Researcher: The target is the HisH subunit of imidazole glycerol phosphate synthase from Euryarchaeota: MVINSDAVIYAMAKKIAIIDYGLGNLRSIKKGFEKVGAEPFITNDERSIKEADGIVLPGVGAFKSAMDKLEGKESIIYELIDDGKPILGICLGMQILVRESTEGGLIDGLKIIPGRVIKFDGEEMKGLKIPHMGWNNIKINVENPLFEGMKRNYFYFVHSYYVQTDERYVLAESEYGKKFAASIFHPEKKIYGTQFHPEKSGEDGIKILSNFLEMC

The starting design is a 91-residue minibinder: MDFKKIAAEVLQKFVEEGLITEEQKERLLKAINESPKPTEELGDVADTFIIQFVAHDTNILGDLFANSKIRSIMYKRAEEIVEKYEKEENQ

A model of the two together, with the target as the first chain:
């Protein structure tokens, strides 16, 4: 009996829900996960999200706009966390994981990780352009599967705000005038954030997507 | 691929559609031309332009991109221009 191995492989592929709350950069993330063998899909449908093996919170844009679009849907995210589903927040998606943001007034985030989103400002930023846009090194503070197999620790950043949080939630840091969290995580749950864009960061970025997929 | 030429055409299309002003175009084009580029083999070039645009004005451009109809128009026009250059580059 001959079994179609391609069909078996697709039936076992991990489904990654990329949450569409109306903020861009979804297609690059989808292509990144396709490259590492996932079955990514872009959705804002609660039933589809519950069926995923892992969740990606993407986005660029205003913190308030993202939270407005997620209004009434937070309980599904919390439900998936309680079910042990891995979550990866990218750029804006990392920022909405925390308690609150000062972007556009004091706005509540998902409150999964304590902390605050703050604009780059102050004397340390003198002579530096805002937004922080370009390639930068990170320092990995905590050994973690998300960063397994890194070769350069060099990633692409595009942001004007950064997360300030307790050191126990900081997975990696970077520096642009001042130190900031390049990556955050929850120490007891499969919840991760990167301020940089792994989908635009070459080989190390793709490896991060692969490492996340392995947690699913 | 000539990132500067593509960015200029994309931004000009956004001005023609009333999505951004000439002043915003000039600021964004200068910033993009002076910025290091990400790895394009892993990403959608149109997405890259949009994240760089929004990063420069998250309040105004971020709100524009939060509108799914406007965002679709912006992506479609950016994709058309990128495809034009990809065809020319492959010749």
């Amino acid at each position: 009996m001959v079994i179609n191995s391609d069909a078996v492989i697709y039936a076992m592929a991990k489904k990654i829900a990329i949450i569409d709350y109306g903020l861009g950069n979804l297609r690059s993330i989808k292509k990144g996960f396709e490259k590492v063998g996932a079955e990514p899909f872009i959705t804002n449908d609660e039933r589809s999200i519950k069926e995923a093996d892992g969740i990606v919170l993407p986005g660029v844009g205003a913190f308030k706009s993202a939270m407005d679009k997620l209004e009434g849907k937070e309980s599904i995210i919390y439900e998936l966390i309680d079910d042990g589903k891995p979550i990866l927040g990218i750029c804006l998606g990392m920022q909405i994981l925390v308690r609150e943001s000062t972007e556009g007034g004091l706005i509540d985030g998902l409150k999964i990780i304590p902390g605050r989103v703050i604009k780059f400002d102050g004397e340390e930023m003198k002579g530096l352009k805002i937004p922080h846009m370009g390639w930068n090194n990170i320092k990995i503070n905590v050994e973690n599967p998300l960063f397994e197999g890194m070769k350069r620790n060099y990633f692409y950043f595009v942001h004007s705000y950064y997360v300030q949080t307790d050191e126990r939630y900081v997975l990696a840091e970077s520096e642009y005038g001042k130190k900031f969290a390049a990556s955050i995580f929850h120490p007891e749950k499969k919840i991760y954030g990167t301020q940089f864009h792994p989908e635009k960061s070459g080989e190390d970025g793709i490896k991060i997507l692969s490492n996340f997929l392995e947690m699913c | 691929m000539d990132f500067k030429k593509i960015a200029a055409e994309v931004l000009q299309k956004f001005v023609e559609e009333g999505l951004i002003t000439e002043e915003q175009k000039e600021r964004l084009l200068k910033a993009i031309n002076e910025s290091p580029k990400p790895t394009e083999e892993l990403g959608d070039v149109a997405d890259t332009f949009i994240i760089q645009f929004v990063a420069h004005d998250t309040n105004i451009l971020g709100d524009l991109f939060a509108n799914s109809k406007i965002r679709s128009i912006m992506y479609k026009r950016a994709e058309e221009i990128v495809e034009k250059y990809e065809k020319e580059e492959n010749q």

Where do they meet?

Modeller: Binder helix 3 lies across the target's Val60, Pro131, Met133 and Val158, and the loop before it runs past Trp135, Tyr156 and Lys200. Binder acids face the target's Arg27 and Lys31, while helix 5 reaches the loop around Gly22. All structures and binding outcomes here are computed, not measured.

Researcher: Binder Ala55, in helix 3, rests against the target's Pro131 and Val158, with a backbone hydrogen bond to Ser160. Does A55S improve or worsen binding?

Modeller: It is predicted to worsen it, and the candidate has no reliable placement on the target. A hydroxyl probably suits this snug, nonpolar spot poorly. The starting design remains the parent, the best so far.

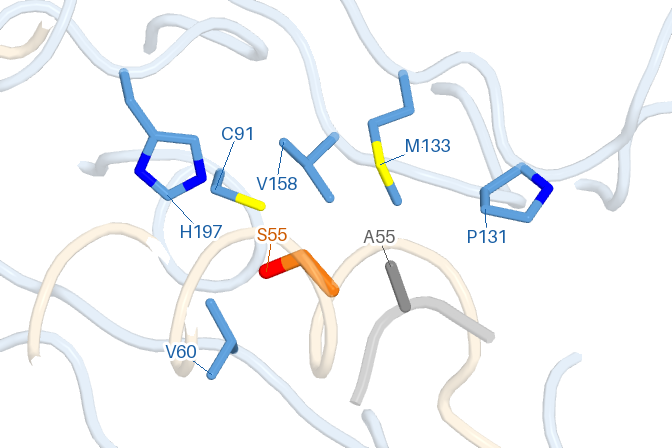
A55S on the parent's pose near Pro131 and Val158, with the old side chain gray, the new one orange and target residues blue. In every panel, a dashed line is a polar contact in that particular model; the text goes by what most predictions agree on, which may be fewer bonds.

Researcher: Gln52, on the same helix, touches target Met133 and hydrogen-bonds to Tyr156. What's the binding outcome of Q52I?

Modeller: A predicted improvement, so this becomes the parent. Ile52 keeps the Met133 contact and gives up the hydrogen bond, and binder Ala55 and Tyr75 also lose hydrogen bonds. A nonpolar partner for methionine may outweigh those losses.

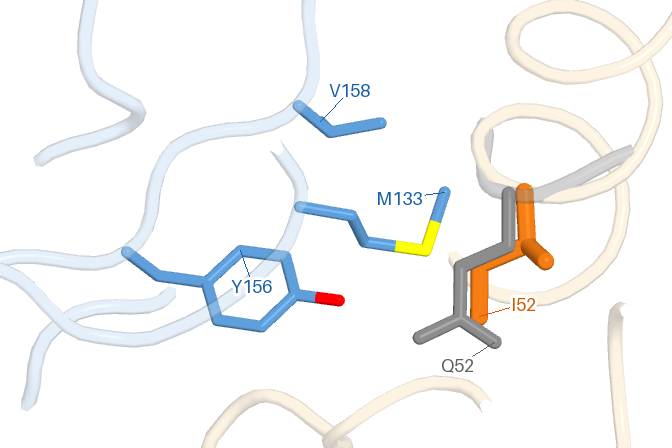
Q52I beside the target's Met133, Tyr156 and Val158.

Researcher: Binder Pro38 lies against Tyr156 and Lys200, Ala55 against Pro131 and Arg71 against Leu23, while Glu79 pairs with Arg27. Gain, loss or no change from P38R+A55S+R71M+E79M?

Modeller: A large predicted loss, with no dependable pose. A55S is already unfavorable alone, and arginine near the target's Lys200 could add repulsion, but the blame cannot be divided.

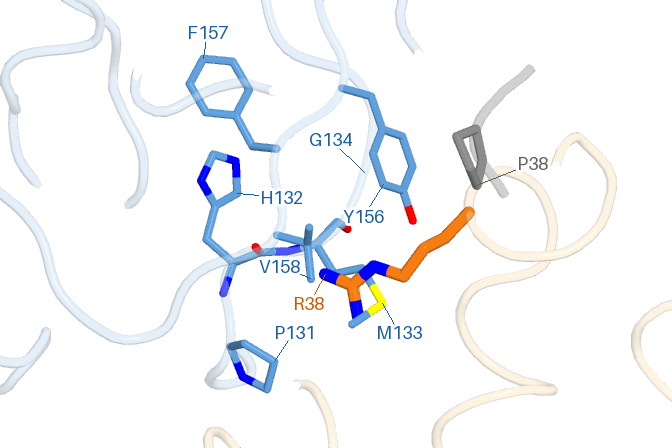
P38R on the parent's pose, near the target's Met133, Gly134 and Tyr156.

Researcher: In helix 4, Asn59 has no lasting contact and Ala66 grazes target Ser65. In helix 5, Arg71 meets Leu23 and Tyr75 meets Gly24. Imagine the parent with N59S+A66E+R71L+Y75F. How would its affinity compare?

Modeller: Much lower predicted affinity, and its placement is uncertain. The old contacts are modest and don't explain so large a drop. The parent stays.

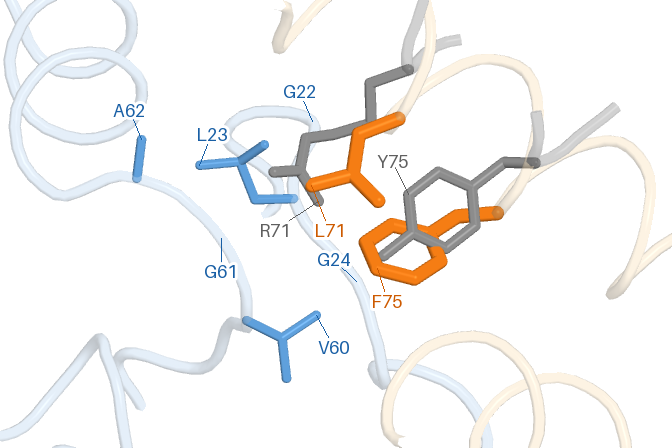
Y75F and R71L by the target's Gly22, Leu23 and Gly24.

Researcher: In helix 3, Asp47 touches target Asn25 and hydrogen-bonds to Ser28. Ile51 sits among Asn25, Val60, Val158 and Lys200. Does the D47E+I51M variant gain or lose affinity?

Modeller: Neither; predicted affinity is about the same, so the parent stays. The longer Glu47 reaches the backbone of Leu26 and Arg27 as well as Ser28, and Met51 trades Asn25 for His197. Both seem to fit without adding much.

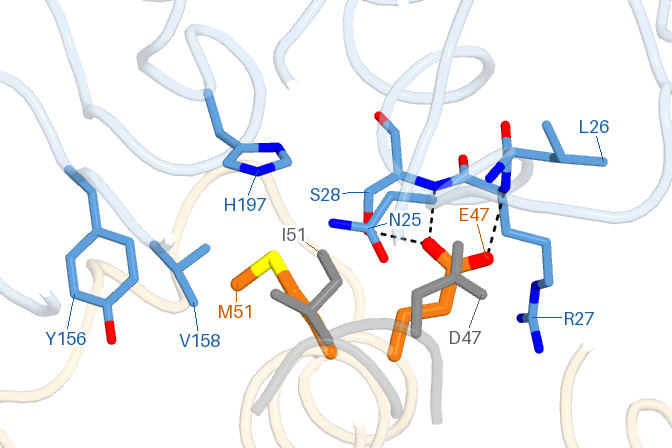
D47E and I51M with the target's Asn25 to Ser28, Val158 and His197.

Researcher: In the binder's loop, Pro36 touches Gly134 and Thr39 touches Lys200 to Gly202, and their backbones bond to Tyr156 and Lys200 respectively. Asp44 pairs with Arg27 and Lys31, and Arg71 meets Leu23. Does P36M+T39Q+D44W+R71Q improve or worsen binding?

Modeller: It sharply worsens predicted binding, leaving no trustworthy pose. Tryptophan may crowd the target's basic helix, or losing proline may loosen the loop. Neither is tested alone.

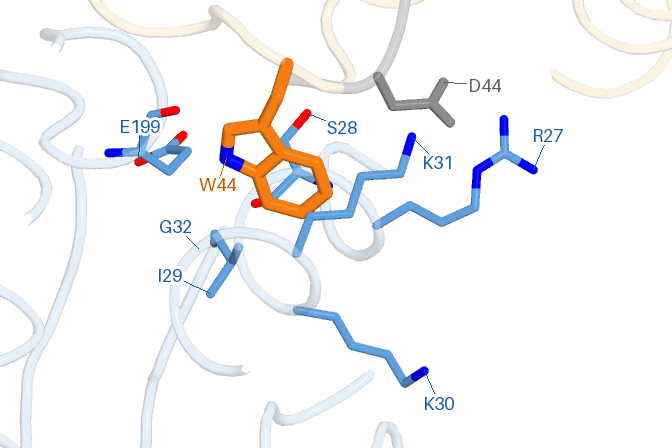
D44W on the parent's pose, near the target's Arg27, Ser28 and Lys31.

Researcher: Binder Glu79, in helix 5, forms a salt bridge with Arg27. What's the outcome of E79Q?

Modeller: No meaningful predicted shift, and the parent is kept. Gln79 makes no lasting contact, so that bridge appears dispensable, perhaps because Asp44 also pairs with Arg27.

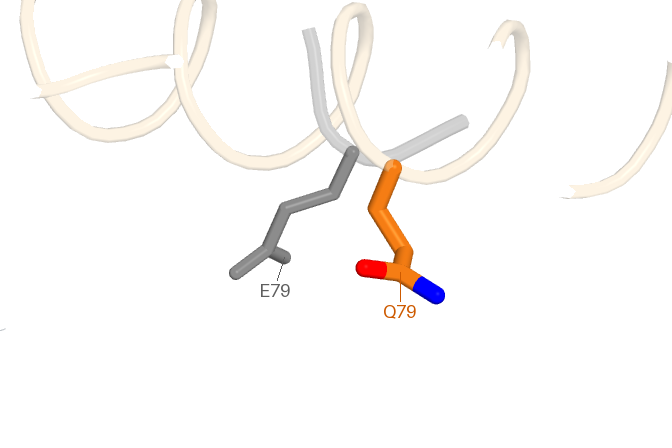
E79Q with the old binder laid onto the new pose and no target residue close enough to draw.

Researcher: Asp44 bridges to Arg27 and Lys31, Ile51 sits against Val60 and Val158, and Ala66 brushes target Ser65. Gain, loss or no change from D44N+I51M+A66S?

Modeller: Essentially no predicted change, so nothing carries forward. Asn44 loses the salt bridges but has backbone hydrogen bonds to Ser28 and Lys200. Met51 reaches Tyr156 and His197, and Ser66 remains peripheral. The charge at 44 seems nonessential, at least in this combination.

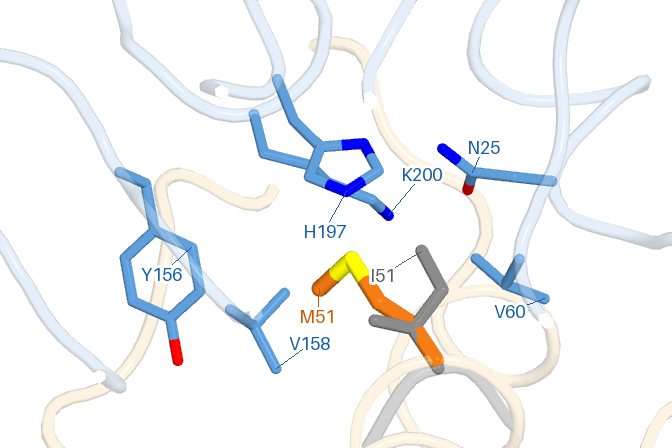
I51M among the target's Val60, Tyr156, Val158 and His197.

Researcher: Asp47 bonds to Ser28, Ile51 touches Val60 and Val158, and Ser72 in helix 5 has no regular partner. How would a version with D47E+I51M+S72D compare?

Modeller: Comparable predicted affinity, and the parent stands. Glu47 again bonds to the target's backbone and adds a salt bridge to Lys200, Met51 reaches His197, and Asp72 finds no partner. Extra contacts need not mean a better design.

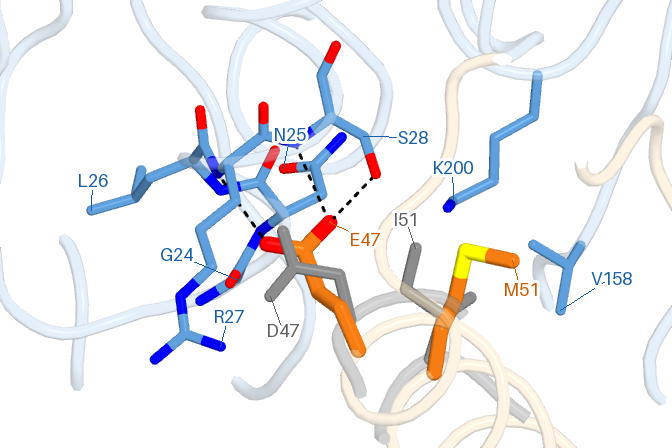
D47E and I51M near the target's Asn25 to Ser28, Val158 and Lys200.

Researcher: Ile51 contacts Asn25, Val60, Val158 and Lys200. Does I51M alone gain or lose affinity?

Modeller: Neither; modelled affinity is roughly unchanged, as is the parent. Met51 leaves Asn25 and adds Tyr156 and His197. The pocket seems to accept either hydrophobic shape.

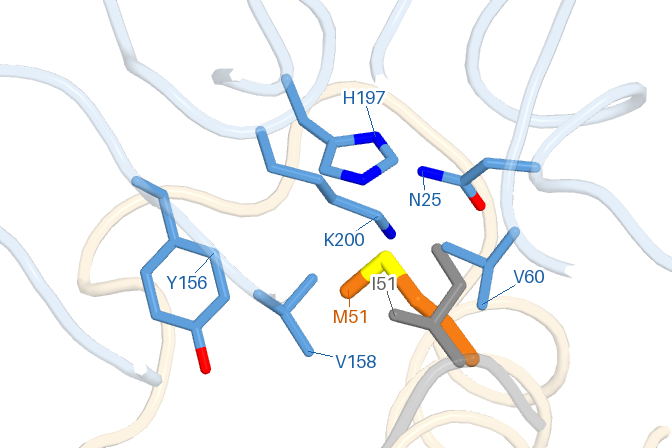
I51M surrounded by the target's Val60, Tyr156, Val158, His197 and Lys200.

Researcher: Along helix 3, Leu42 touches target Lys35, Gly202 and Ile206, and His56 touches Met133. Asp47 still bonds to Ser28, and Ile51 fills its pocket. Does L42P+D47E+I51M+H56N improve or worsen binding?

Modeller: It improves predicted binding, and all four mutations enter the parent. Pro42 shifts toward Lys31 and Gly32, Glu47 bonds to the backbone from Asn25 to Ser28, Met51 meets His197, and Asn56 adds Pro131. D47E+I51M is neutral by itself, which points to L42P, H56N or the combination. Proline may help by fixing the start of the helix.

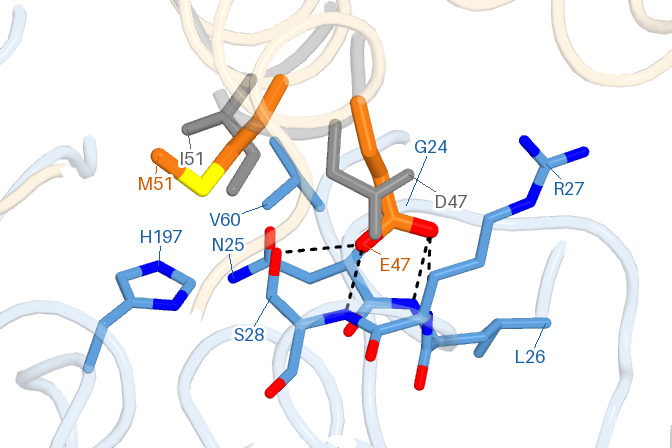
D47E and I51M beside the target's Asn25 to Ser28, Val60 and His197.

Researcher: Binder Lys37 has a backbone bond to Trp135, Glu47 holds Asn25 to Ser28, Ile52 skims Met133 and Tyr156, and Glu79 pairs with Arg27. What's the outcome of K37R+E47W+I52R+E79D?

Modeller: A steep predicted reduction, with no credible pose. Tryptophan cannot accept hydrogen bonds as glutamate does, and arginine brings charge beside Met133. Both are plausible causes, though neither is isolated.

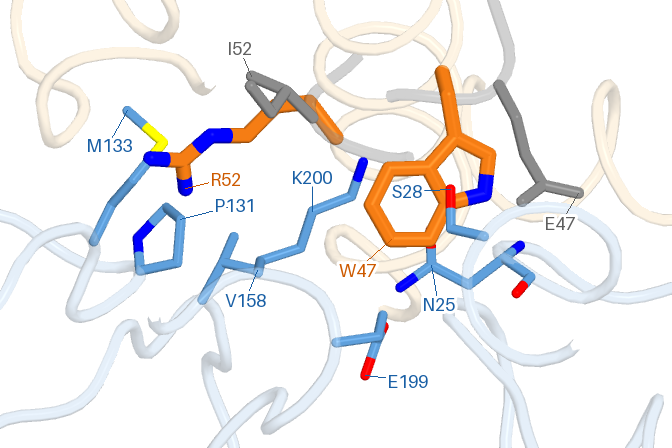
E47W and I52R on the parent's pose, near the target's Asn25, Ser28 and Met133.

Researcher: Glu41, in the binder's loop, only grazes target Glu199. Gain, loss or no change from E41H?

Modeller: A predicted loss, so Glu41 stays. His41 is just as peripheral, while nearby Thr39 loses a hydrogen bond to the Lys200 backbone. The loop may shift, or negative charge may help near the target's basic residues; the direct contacts don't settle it.

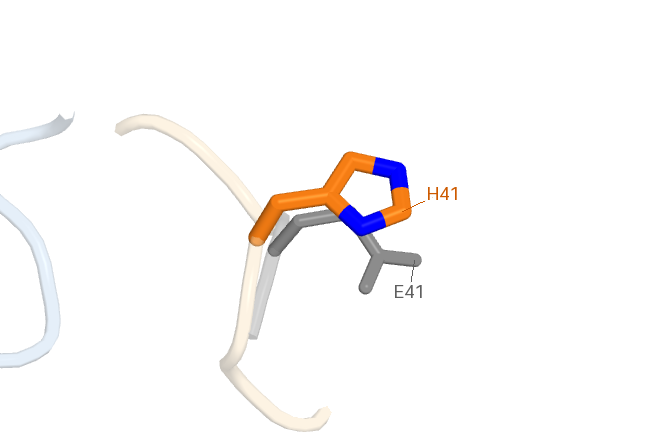
E41H, with no target residue near enough to show.

Researcher: Arg71 touches Gly22 and bonds to its backbone. Asp63 in helix 4 and Ile73 in helix 5 have no persistent target contacts. How would a version with D63L+R71Y+I73L compare?

Modeller: Higher predicted affinity, making it the parent. Tyr71 lies against Leu23, and neither new leucine engages the target, though binder Leu61 now meets target Gly61. An aromatic ring suits a leucine neighbor, but the other mutations could contribute by reshaping the binder's helices.

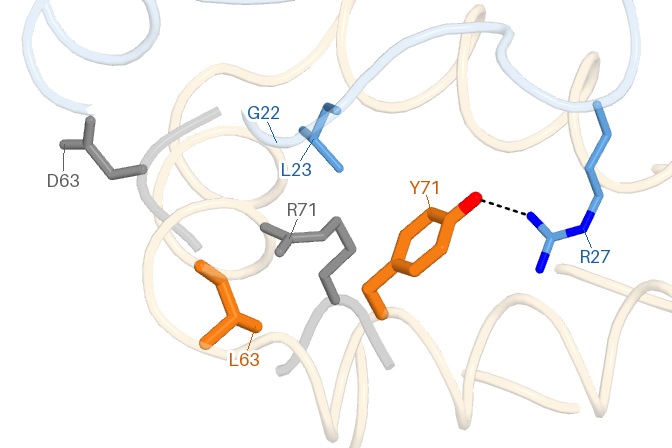
R71Y and D63L with the target's Gly22, Leu23 and Arg27.

Researcher: Pro36 touches Gly134 and Trp135 and bonds to Tyr156. Thr39 touches Trp135 and Gly202 and bonds to the Lys200 backbone. Asn56 meets Pro131, and Glu89 has no partner. Does P36S+T39D+N56Y+E89K gain or lose affinity?

Modeller: It loses a great deal of predicted affinity and has no settled pose. Aspartate near target Glu199, bulk at 56 or a looser loop could each matter. Both candidates that replace Pro36 fare badly, which is suggestive but not proof.

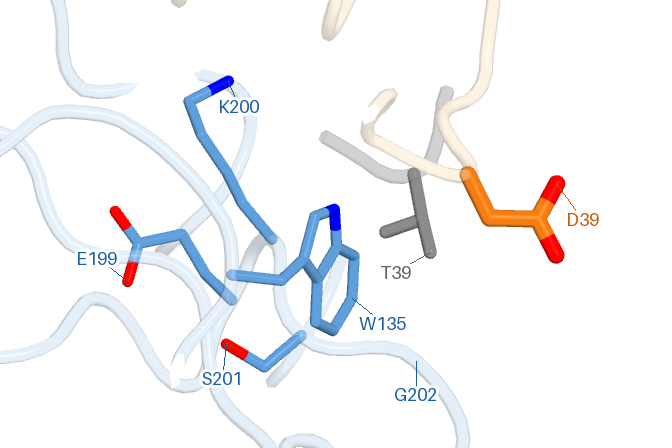
T39D near the target's Trp135 and Glu199 to Gly202.

Researcher: Thr39 still meets Trp135, Lys200 and Gly202, while Thr58 in helix 4 now has no stable contact. Does T39R+T58Q improve or worsen binding?

Modeller: It improves it in the prediction, and both carry forward. Arg39 keeps Trp135, Gly202 and the backbone-to-backbone bond with Lys200, while Gln58 finds no partner. Binder Glu40 gains a salt bridge to Lys200 and Gly43 a backbone bond to Lys31, so the loop may be better seated.

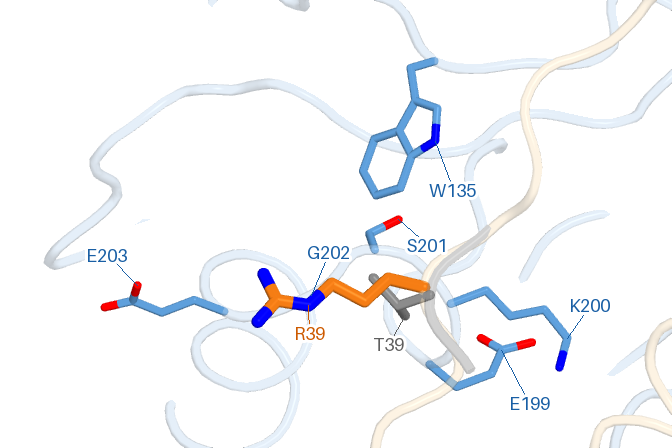
T39R beside the target's Trp135, Lys200 and Gly202.

Researcher: Lys4 in helix 1 has no target partner, Lys37 bonds through its backbone to Trp135, and Arg39 touches Trp135, Lys200 and Gly202. What's the outcome of K4E+K37I+R39T?

Modeller: A predicted improvement, giving a new parent. None of the three new residues holds a lasting contact, and Glu40 loses its bridge. Instead, binder Glu34 lies against Lys129, Ser35 bonds to Tyr156 and Pro38 meets Trp135. The loop seems to resettle, and shedding positive charge may suit this basic site. Arg39 is evidently not required.

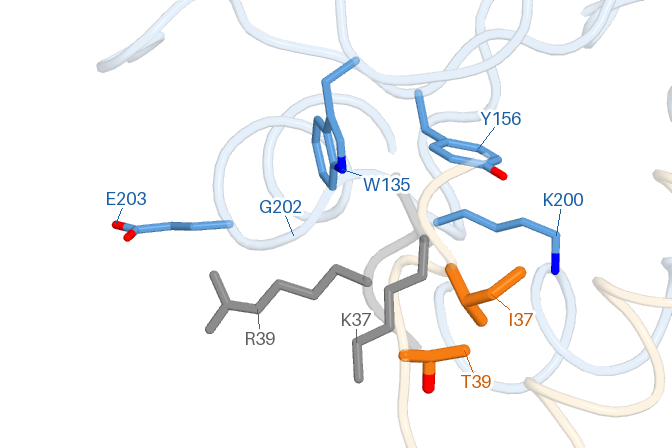
R39T and K37I near the target's Trp135, Tyr156 and Lys200.

Researcher: Binder Lys69, in helix 5, makes no consistent target contact. Gain, loss or no change from K69E?

Modeller: A predicted gain, and it is kept. Glu69 has no partner either, so contacts don't explain it. Longer-range attraction to the target's basic residues is one possibility.

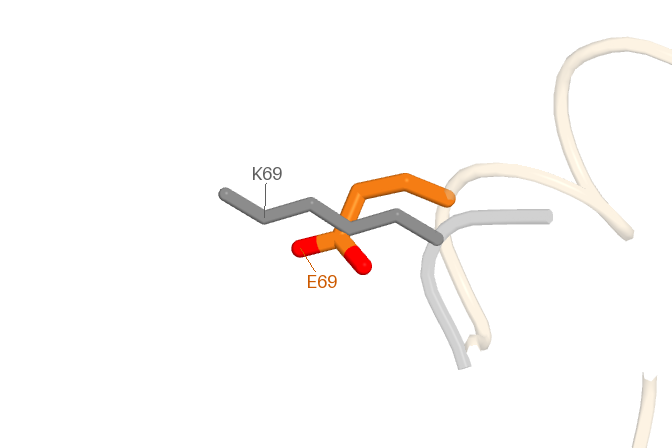
K69E, with no target residue within drawing distance.

Researcher: Which design is best overall?

Modeller: That one, with a confidently modelled interface and predicted binding far better than the start: MDFEKIAAEVLQKFVEEGLITEEQKERLLKAINESPIPTEEPGDVAETFIMIFVANDQNILGLLFANSEIYSLMYKRAEEIVEKYEKEENQ

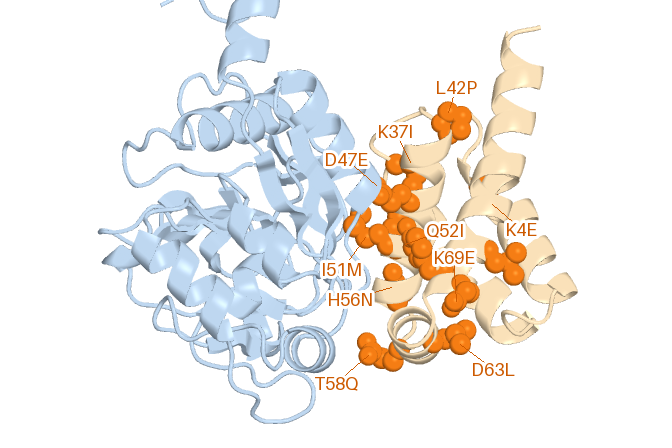
The whole final complex, with the target pale blue, the binder pale orange and side chains that differ from the start as orange spheres.

Researcher: What does this target want from a binder?

Modeller: The predictions favor a hydrophobic center on helix 3: isoleucine or methionine at 51 against target Val60 and Val158, isoleucine at 52 against Met133, and alanine rather than serine at 55. Beside it, binder Leu64, Phe65 and Tyr71 cover target Leu23. The binder's Pro36 and Pro38 lie against Trp135, with Ser35 and the Pro36 backbone bonding to Tyr156.

Around this center they favor acids. Aspartate or glutamate at 47 accepts hydrogen bonds where the target's helix begins, around Ser28. In the final design, binder Glu41 and Asp44 pair with Arg27 and Lys31, and Glu34 with Lys129. The charges at 44 and 79 look individually expendable, but Glu41 is better than histidine, and glutamate at 69 is better than lysine even without a contact.

They discourage a hydroxyl at 55. More tentatively, since these appear only in combinations, avoid tryptophan at 44 or 47, arginine at 38 or 52, and replacing Pro36.